User: The target is a helix-turn-helix domain-containing protein from Rouxiella badensis.

Target sequence: MNTDQSLRNRVLNEMLVWIEENLDKPLSLDLLANRSGYTKWYLHRIFKEYTGLSLGEYCKLRRLSRSAVLLMLTQTRIVDIANELCFTSTQAFSRAFKSQFSKTPNAFRLSDTWDIRGFCGPHHNMRELMPTPQILDLKSINVVGIGYELSCKVEEETKFDFSIRESLLERKTAKSTNNIIIGLVDYVSSGDKINYRIKYTAASLISENSANTKSESIINVSGGKYAKFEYVGSSEGMKDFIYKIYTAYLPAQHIIRRKGIDVEMYQRQSKKIKKSGMISLWYFIPIL

Starting minibinder sequence: MSLTEVEKNRLQVMLLFVDSSKDPDSPAARRLRRKLEALANASDRREIRRRFPSIMRDIEAINREYPDDPMLHMLLDMARAFYAALRRRR

Predicted complex (target, then binder):
């Protein structure tokens, strides 16, 4: 029993990863049965047992959730989102979207908040409980740093190369001895129809001896309510941690993200932790 | 006589550390928050200099009460640097 169920769960998880990478293409039970080696009937049953949803319903919820990300982060036209994600018409898309998110696609795009309470995350990301975030009300602060912008597609977010982030942080750390190192993650709406931008700023607190260098700018981190998460792990694990916060934890906790910048605040590390290649930080998300 | 933007920013970050600590509603944390908020609203650097020794003692005390809270360690480090800078300026 356990060995058979463990093997089936591995096949199903690989299938779920593949589905996630192919939401923009027609998906059928025939296709997935052929890829897995299962009969259509058996696959339908075990998929529903494992996910709680039929294949069709799972794909629909995932496509609607992907479309919410496209609406928040890009200028992709609503008709193009519906077509790209295989809805039969823009009208069908808009009705399904409103049913899941309580707003029309256009109203959702124009909102000042990321109300993702209807978001259905990828099933393979739902395995672990995240620590409960601390909710706090913060005063605004000013930081100074250098930003770098990356252009990303929504489906390629997990492929984002954080090596540039590490390089900027190392340079800022060397320059800002005895200061607190802060990373700012700003999801910037792009004029591009299919891409969004992440502006990452490696920063520190302003100081009395801050020469206003041409390459650095002062950025205000707005006050208000934040959800704080603690991370201890590898640099590679950081990508997965942030992804799970947005795709699994925030929707499950009914937390609404407000307009703002995500904040990384690096903890002081012992020599023991630093030698292990581990990083420790607090991650703050602006919320209502 | 008034606080610089750097000094105002440091006080706000100290408040962030108190609010982000593991027990932000403890009696010690509440007392410290009130003192820091009052200081952040003061318009006179001499008032800040007069009041900060008491705040410094409270920060040291809360660190003894919660020795494993990394946020309070960062608060103490920042407060020491801030106090040293205050004492050098007139």
């Amino acid at each position: 029993m356990n060995t058979d169920q463990s093997l089936r769960n591995r096949v199903l998880n690989e299938m779920l990863v593949w589905i996630e990478e192919n939401l923009d293409k027609p998906l059928s039970l025939d296709l997935l049965a052929n890829r897995s080696g299962y009969t259509k009937w058996y696959l339908h049953r075990i998929f529903k047992e494992y996910t709680g949803l039929s294949l069709g319903e799972y794909c629909k919820l995932r496509r609607l959730s992907r479309s919410a990300v496209l609406l928040m982060l890009t200028q992709t036209r609503i008709v193009d989102i519906a077509n790209e994600l295989c809805f039969t018409s823009t009208q069908a898309f808009s009705r399904a979207f409103k049913s899941q998110f309580s707003k029309t696609p256009n109203a959702f795009r124009l909102s000042d908040t990321w109300d993702i309470r209807g978001f259905c995350g990828p099933h393979h990301n739902m395995r672990e409980l995240m620590p409960t975030p601390q909710i706090l009300d913060l005063k605004s602060i000013n930081v100074v740093g250098i930003g770098y912008e990356l252009s990303c597609k929504v489906e390629e977010e997990t492929k984002f190369d954080f090596s540039i982030r590490e390089s900027l942080l190392e340079r800022k750390t060397a320059k800002s001895t005895n200061n607190i190192i802060i990373g700012l993650v700003d999801y910037v709406s792009s004029g591009d129809k299919i891409n969004y931008r992440i502006k990452y700023t490696a920063a520190s607190l302003i100081s009395e001896n801050s020469a206003n260098t041409k390459s650095e700018s002062i950025i205000n981190v707005s006050g208000g309510k934040y959800a704080k998460f603690e991370y201890v792990g590898s640099s590679e694990g950081m990508k997965d941690f942030i992804y799970k916060i947005y795709t699994a934890y925030l929707p499950a906790q009914h937390i609404i993200r407000r307009k703002g910048i995500d904040v990384e605040m690096y903890q002081r590390q012992s020599k023991k932790i630093k030698k292990s290649g581990m990083i420790s930080l607090w991650y703050f998300i602006p919320i209502l | 006589m008034s606080l610089t933007e750097v000094e105002k920013n440091r006080l706000q970050v100290m408040l962030l550390f108190v609010d982000s600590s593991k027990d932000p509603d403890s009696p010690a944390a509440r007392r410290l928050r009130r003192k820091l908020e009052a200081l952040a609203n003061a318009s006179d650097r001499r008032e800040i200099r007069r009041r900060f020794p008491s705040i410094m003692r409270d920060i040291e005390a809360i660190n003894r009460e919660y020795p494993d809270d990394p946020m309070l360690h960062m608060l103490l480090d920042m407060a020491r640097a801030f106090y040293a800078a205050l004492r050098r300026r007139r």

Reply: However plausible they seem, all structures and binding effects here are computed rather than measured.

User: What does the replacement D77N, in the binder's helix 4, do?

Reply: Predicted binding is essentially unchanged, so the starting design remains the current lead. D77 forms a salt bridge with target R268, whereas the similarly sized but neutral N77 only grazes it. The charge pair apparently contributes little.

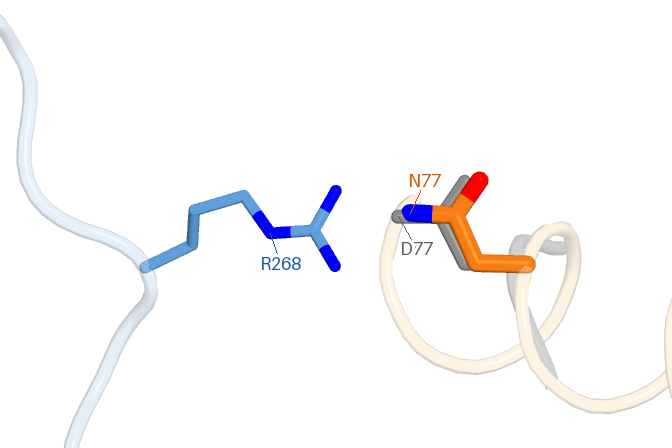
D77N beside target R268, with the old side chain gray, the new one orange and target residues blue. Here and below, any dashes link polar atoms that lie close in one sampled model; the discussion ignores those that don't recur across predictions.

User: And D77Y at the same position?

Reply: This is predicted to impair binding. Y77 trades the salt bridge for hydrogen bonds to the backbone of target N178 and N179, and rests against target N178 and R268. Binder M71 and M74 also gain contacts. Since asparagine gives up the charge harmlessly, the ring's bulk is the likelier problem, though the contacts show no clear penalty.

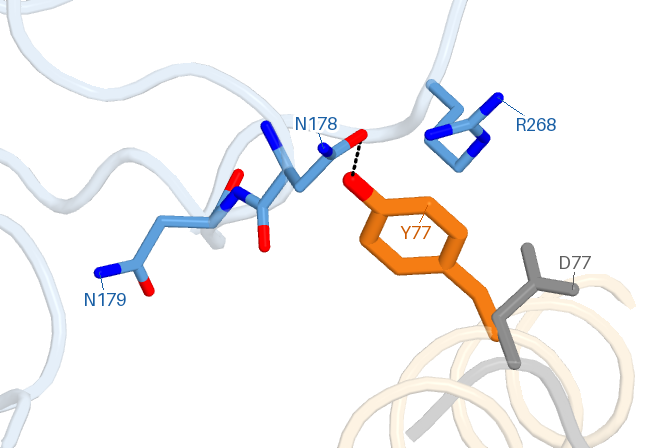
D77Y with target N178, N179 and R268.

User: How does P70W, also in helix 4, fare?

Reply: It is expected to be a far weaker binder. P70 sits against W282 on a target strand, and the variant cannot be placed reliably. There may be no room for a second large ring there.

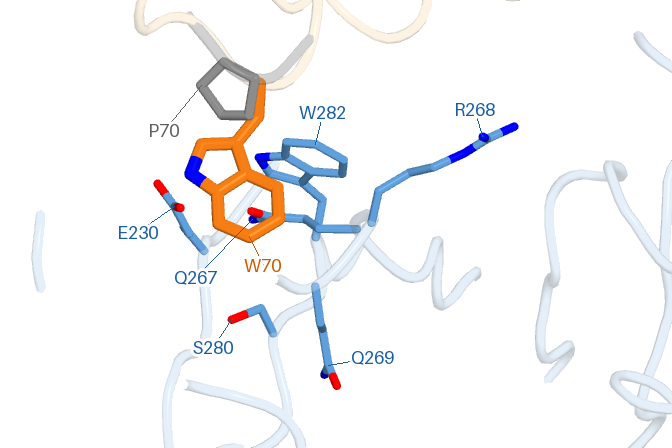
P70W laid onto the earlier pose, near target Q267, R268 and W282.

User: What about V13N in helix 1?

Reply: The modelled interaction gets much weaker. V13 nestles against target I141 and L205, while the variant has no dependable binding pose. Burying an amide against these hydrophobic side chains probably costs hydrogen bonds to water without supplying new ones.

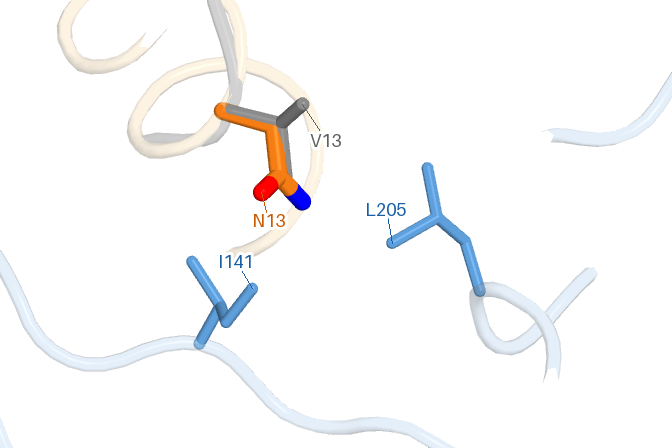
V13N overlaid on the earlier pose, with target I141 and L205.

User: What happens with D19L, further along that helix?

Reply: It is a poorer predicted binder. Both D19 and L19 hydrogen-bond to target Q134 through their own backbone, so the contacts do not explain the loss.

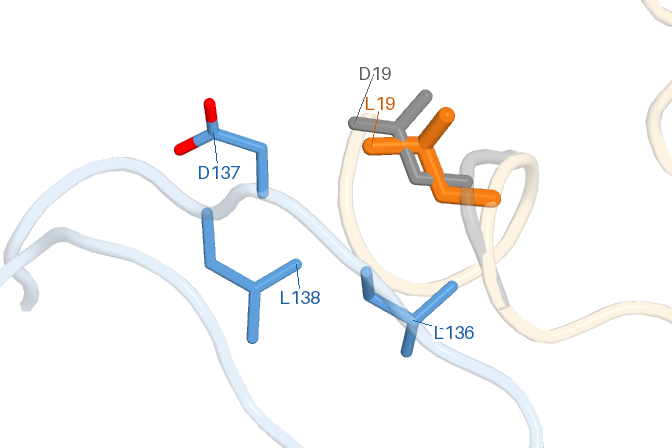
D19L near target L136, D137 and L138.

User: What is the effect of N9I, also in helix 1?

Reply: It is predicted to impair binding severely. N9 lies against target I141, N142 and I206 and hydrogen-bonds to the backbone of N142. With isoleucine, no trustworthy arrangement of the complex emerges. A purely hydrocarbon side chain cannot make that hydrogen bond, which suggests that the amide helps anchor helix 1 to this target strand.

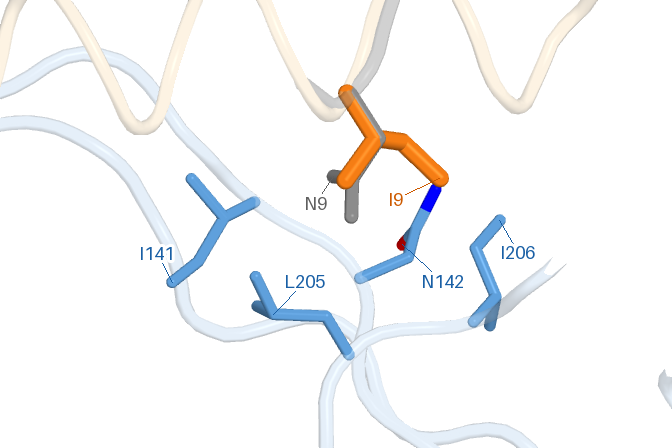
N9I superimposed on the earlier pose, with target I141, N142, L205 and I206.

User: And the trial of L15Y in the same helix?

Reply: The variant is expected to be a weaker binder. L15 only brushes target K139, and Y15 makes no lasting contact with the target. So small a difference leaves the cause unclear.

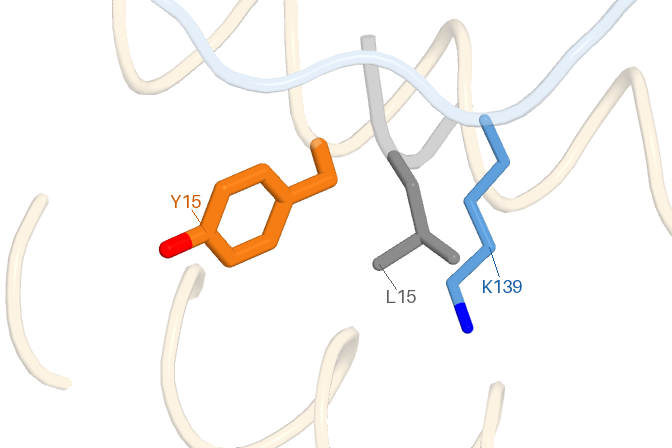
L15Y beside target K139.

User: What does Q12A, a turn earlier in the helix, do?

Reply: It is predicted to improve binding, and the variant becomes the current lead. A12 lies against target K139 as Q12 does, and binder L16 gains contact with target F284. Alanine is small and favors helices, so it may let helix 1 settle more snugly beside this target loop.

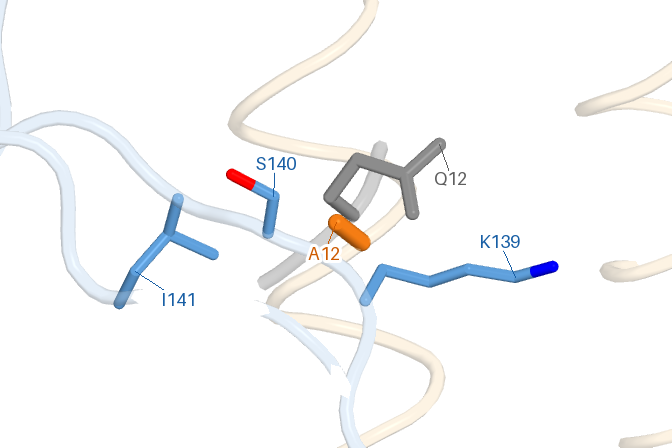
Q12A with target K139, S140 and I141.

User: With A12 in place, what about S20A at the end of helix 1?

Reply: The modelled interaction stays about the same, and S20 is retained. The hydrogen bond to target K228 uses the binder's backbone, so it survives removal of the hydroxyl. Packing with K228 disappears, as do some contacts of binder N9, A12 and L16, while binder S21 gains a backbone hydrogen bond to target Q134. The hydroxyl seems dispensable.

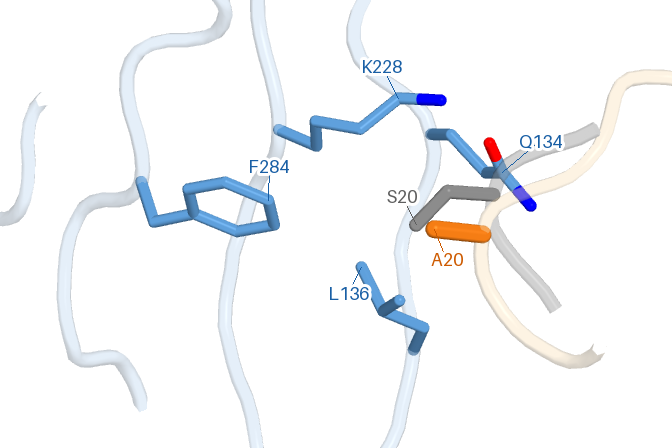
S20A among target Q134, L136, K228 and F284.

User: How does E5I, near the start of helix 1, compare?

Reply: It is an equally good predicted binder, or nearly so, and the current lead stands. E5 hardly reaches target N142 and I206, whereas I5 lies against both. Elsewhere, binder F17 and S20 gain contact with target W282, but binder N9 loses target I206 and binder M74 loses target I180. The gains and losses may cancel.

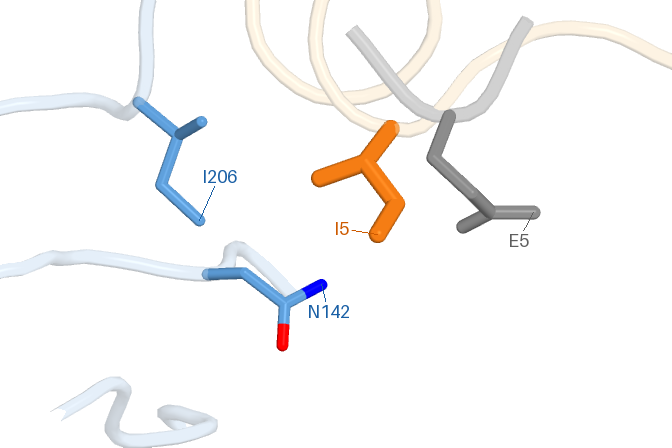
E5I next to target N142 and I206.

User: What comes of the replacement L16N in helix 1?

Reply: The modelled interaction gets stronger, so the current lead now carries both Q12A and L16N. L16 touches the hydrophobic target residues L138, M265 and F284. N16 keeps L138, gives up the other two, and instead rests against target K139 and hydrogen-bonds to its backbone. Binder S21 also gains a backbone hydrogen bond to target Q134, while binder V6 and N9 lose some packing. Asparagine is close to leucine in size, and pairing its amide with the backbone of the target loop plausibly outweighs the lost hydrophobic contact.

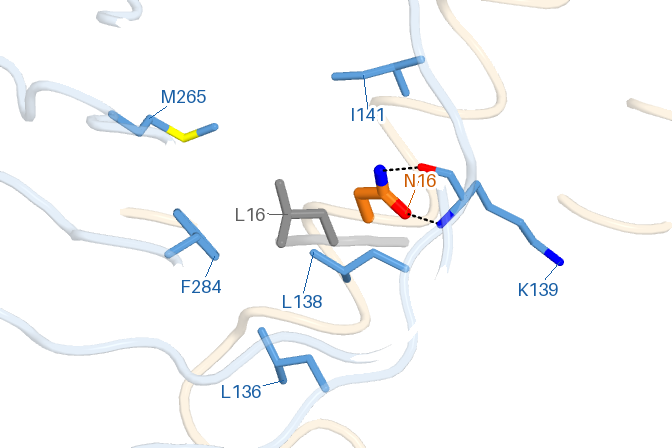
L16N with target L138, K139, M265 and F284.

User: And if that position changes again, with N16E?

Reply: The result is a far poorer predicted binder, and N16 stays. Where N16 fits against target L138 and K139 and bonds to the latter's backbone, the glutamate variant finds no reliable placement. Glutamate is longer, and its charged side chain cannot donate a hydrogen bond. It would probably leave a charge poorly satisfied near hydrophobic residues, a cost that neither leucine nor asparagine pays.

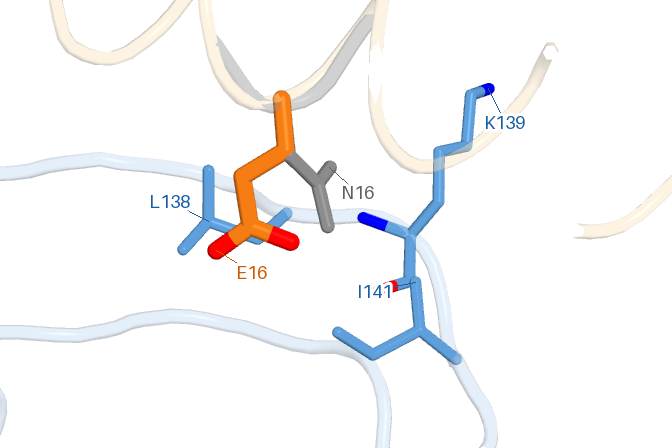
N16E laid onto the earlier pose, with target L138, K139 and I141.

User: What does L15Y do now that A12 and N16 are present?

Reply: It makes no real difference to predicted binding, so L15 is kept. In this background L15 sits against target K139, and Y15 does too. Binder E37 gains a salt bridge with K139, and binder D19 a hydrogen bond to the backbone of target D137, without a net benefit. The same replacement is unfavorable in the starting design, so its effect appears to depend on the neighboring residues.

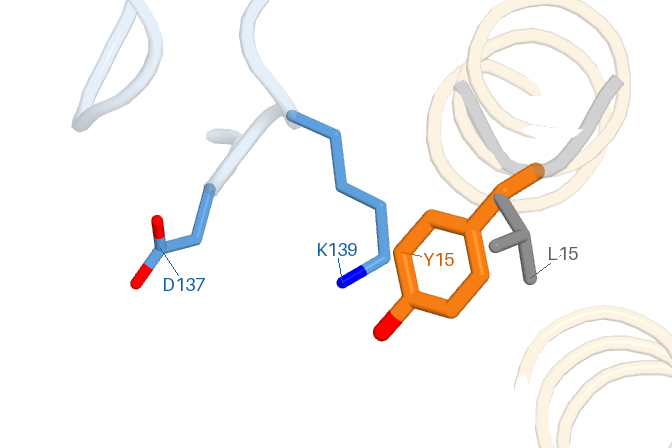
L15Y near target D137 and K139.

User: And S20A in this background?

Reply: The variant is expected to bind about as well as the current lead, and it is not carried forward. A20 preserves the backbone hydrogen bond that S20 makes to target K228, and the backbone of binder D19 gains one to target Q134. Both trials at this position suggest that the main chain matters more than the hydroxyl.

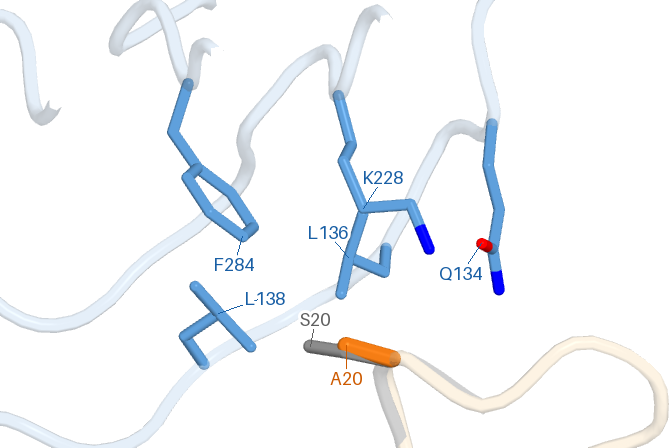
S20A with target Q134, L136, L138, K228 and F284.

User: What about S21A, in the loop after helix 1?

Reply: The modelled interaction holds roughly steady, and S21 remains. Serine and alanine each hydrogen-bond to target Q134 through their backbone, which is probably why trimming the side chain has so little effect.

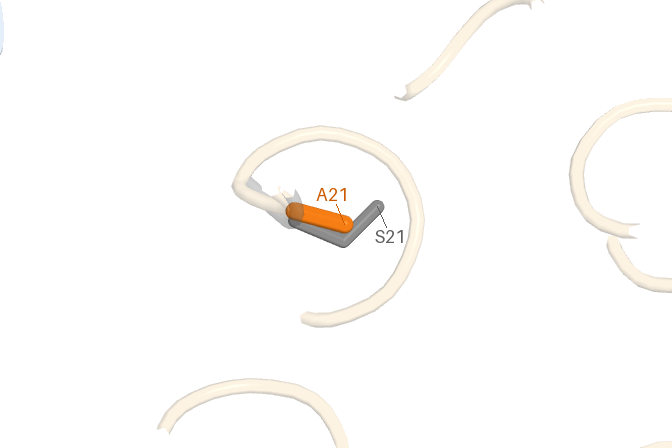
S21A, with no target residue close enough to be drawn.

User: How does P70Q, back in helix 4, turn out?

Reply: It is predicted neither to improve nor to impair binding appreciably, so the current lead keeps P70. Q70 rests against target W282 just as proline does, and binder V6 regains contact with target S207. Proline itself therefore seems unnecessary. A flexible glutamine can presumably adapt to a space that a large, rigid tryptophan cannot.

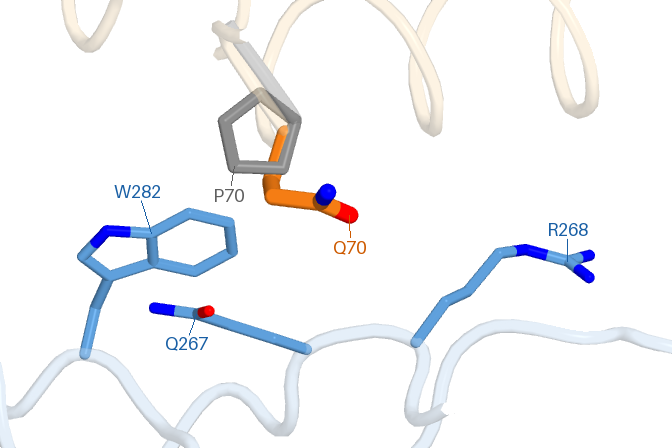
P70Q beside target Q267, R268 and W282.

User: Which design is best overall?

Reply: It is the one carrying Q12A and L16N, which is expected to be a far stronger binder than the starting design and whose interface is predicted with confidence.

Final sequence: MSLTEVEKNRLAVMLNFVDSSKDPDSPAARRLRRKLEALANASDRREIRRRFPSIMRDIEAINREYPDDPMLHMLLDMARAFYAALRRRR

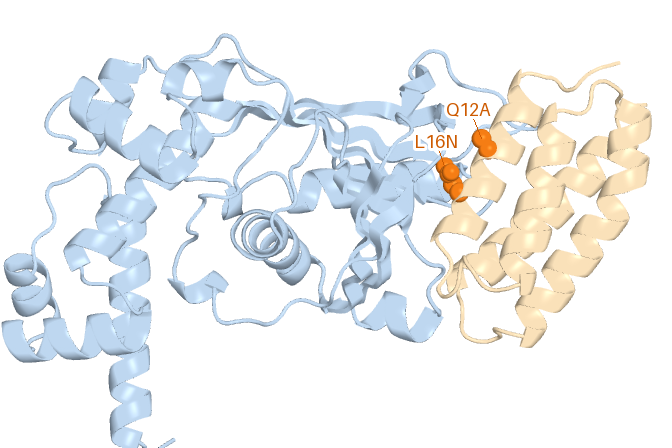
The whole final complex, with the target pale blue, the binder pale orange and the side chains from Q12A and L16N as orange spheres.

User: What does this target want from a binder?

Reply: The predictions favor an interface carried by binder helices 1 and 4, with hydrophobic packing alongside hydrogen bonds to the target's backbone. On helix 1, they favor asparagine at positions 9 and 16, bonding to the backbone of target N142 and K139 respectively. Between these, they favor a small residue at 12 and a hydrophobic one at 13, against target I141 and L205.

Binder F17, M71, M74 and M78 together cover the hydrophobic surface formed by target I180, L205, M265 and W282, although no trial tests them. Position 70 accepts proline or glutamine against target W282. Positions 20 and 21 bond through their backbone and take serine or alanine, and the charge at 77 appears optional.

The replacements to avoid most, according to the predictions, are isoleucine at 9, a polar amide at 13, glutamate at 16 and tryptophan at 70. Tyrosine at 77 and leucine at 19 are also unfavorable, and tyrosine at 15 is neutral at best. Extra contacts alone do not make a better predicted binder here, and both gains come from side chains no larger than those they replace.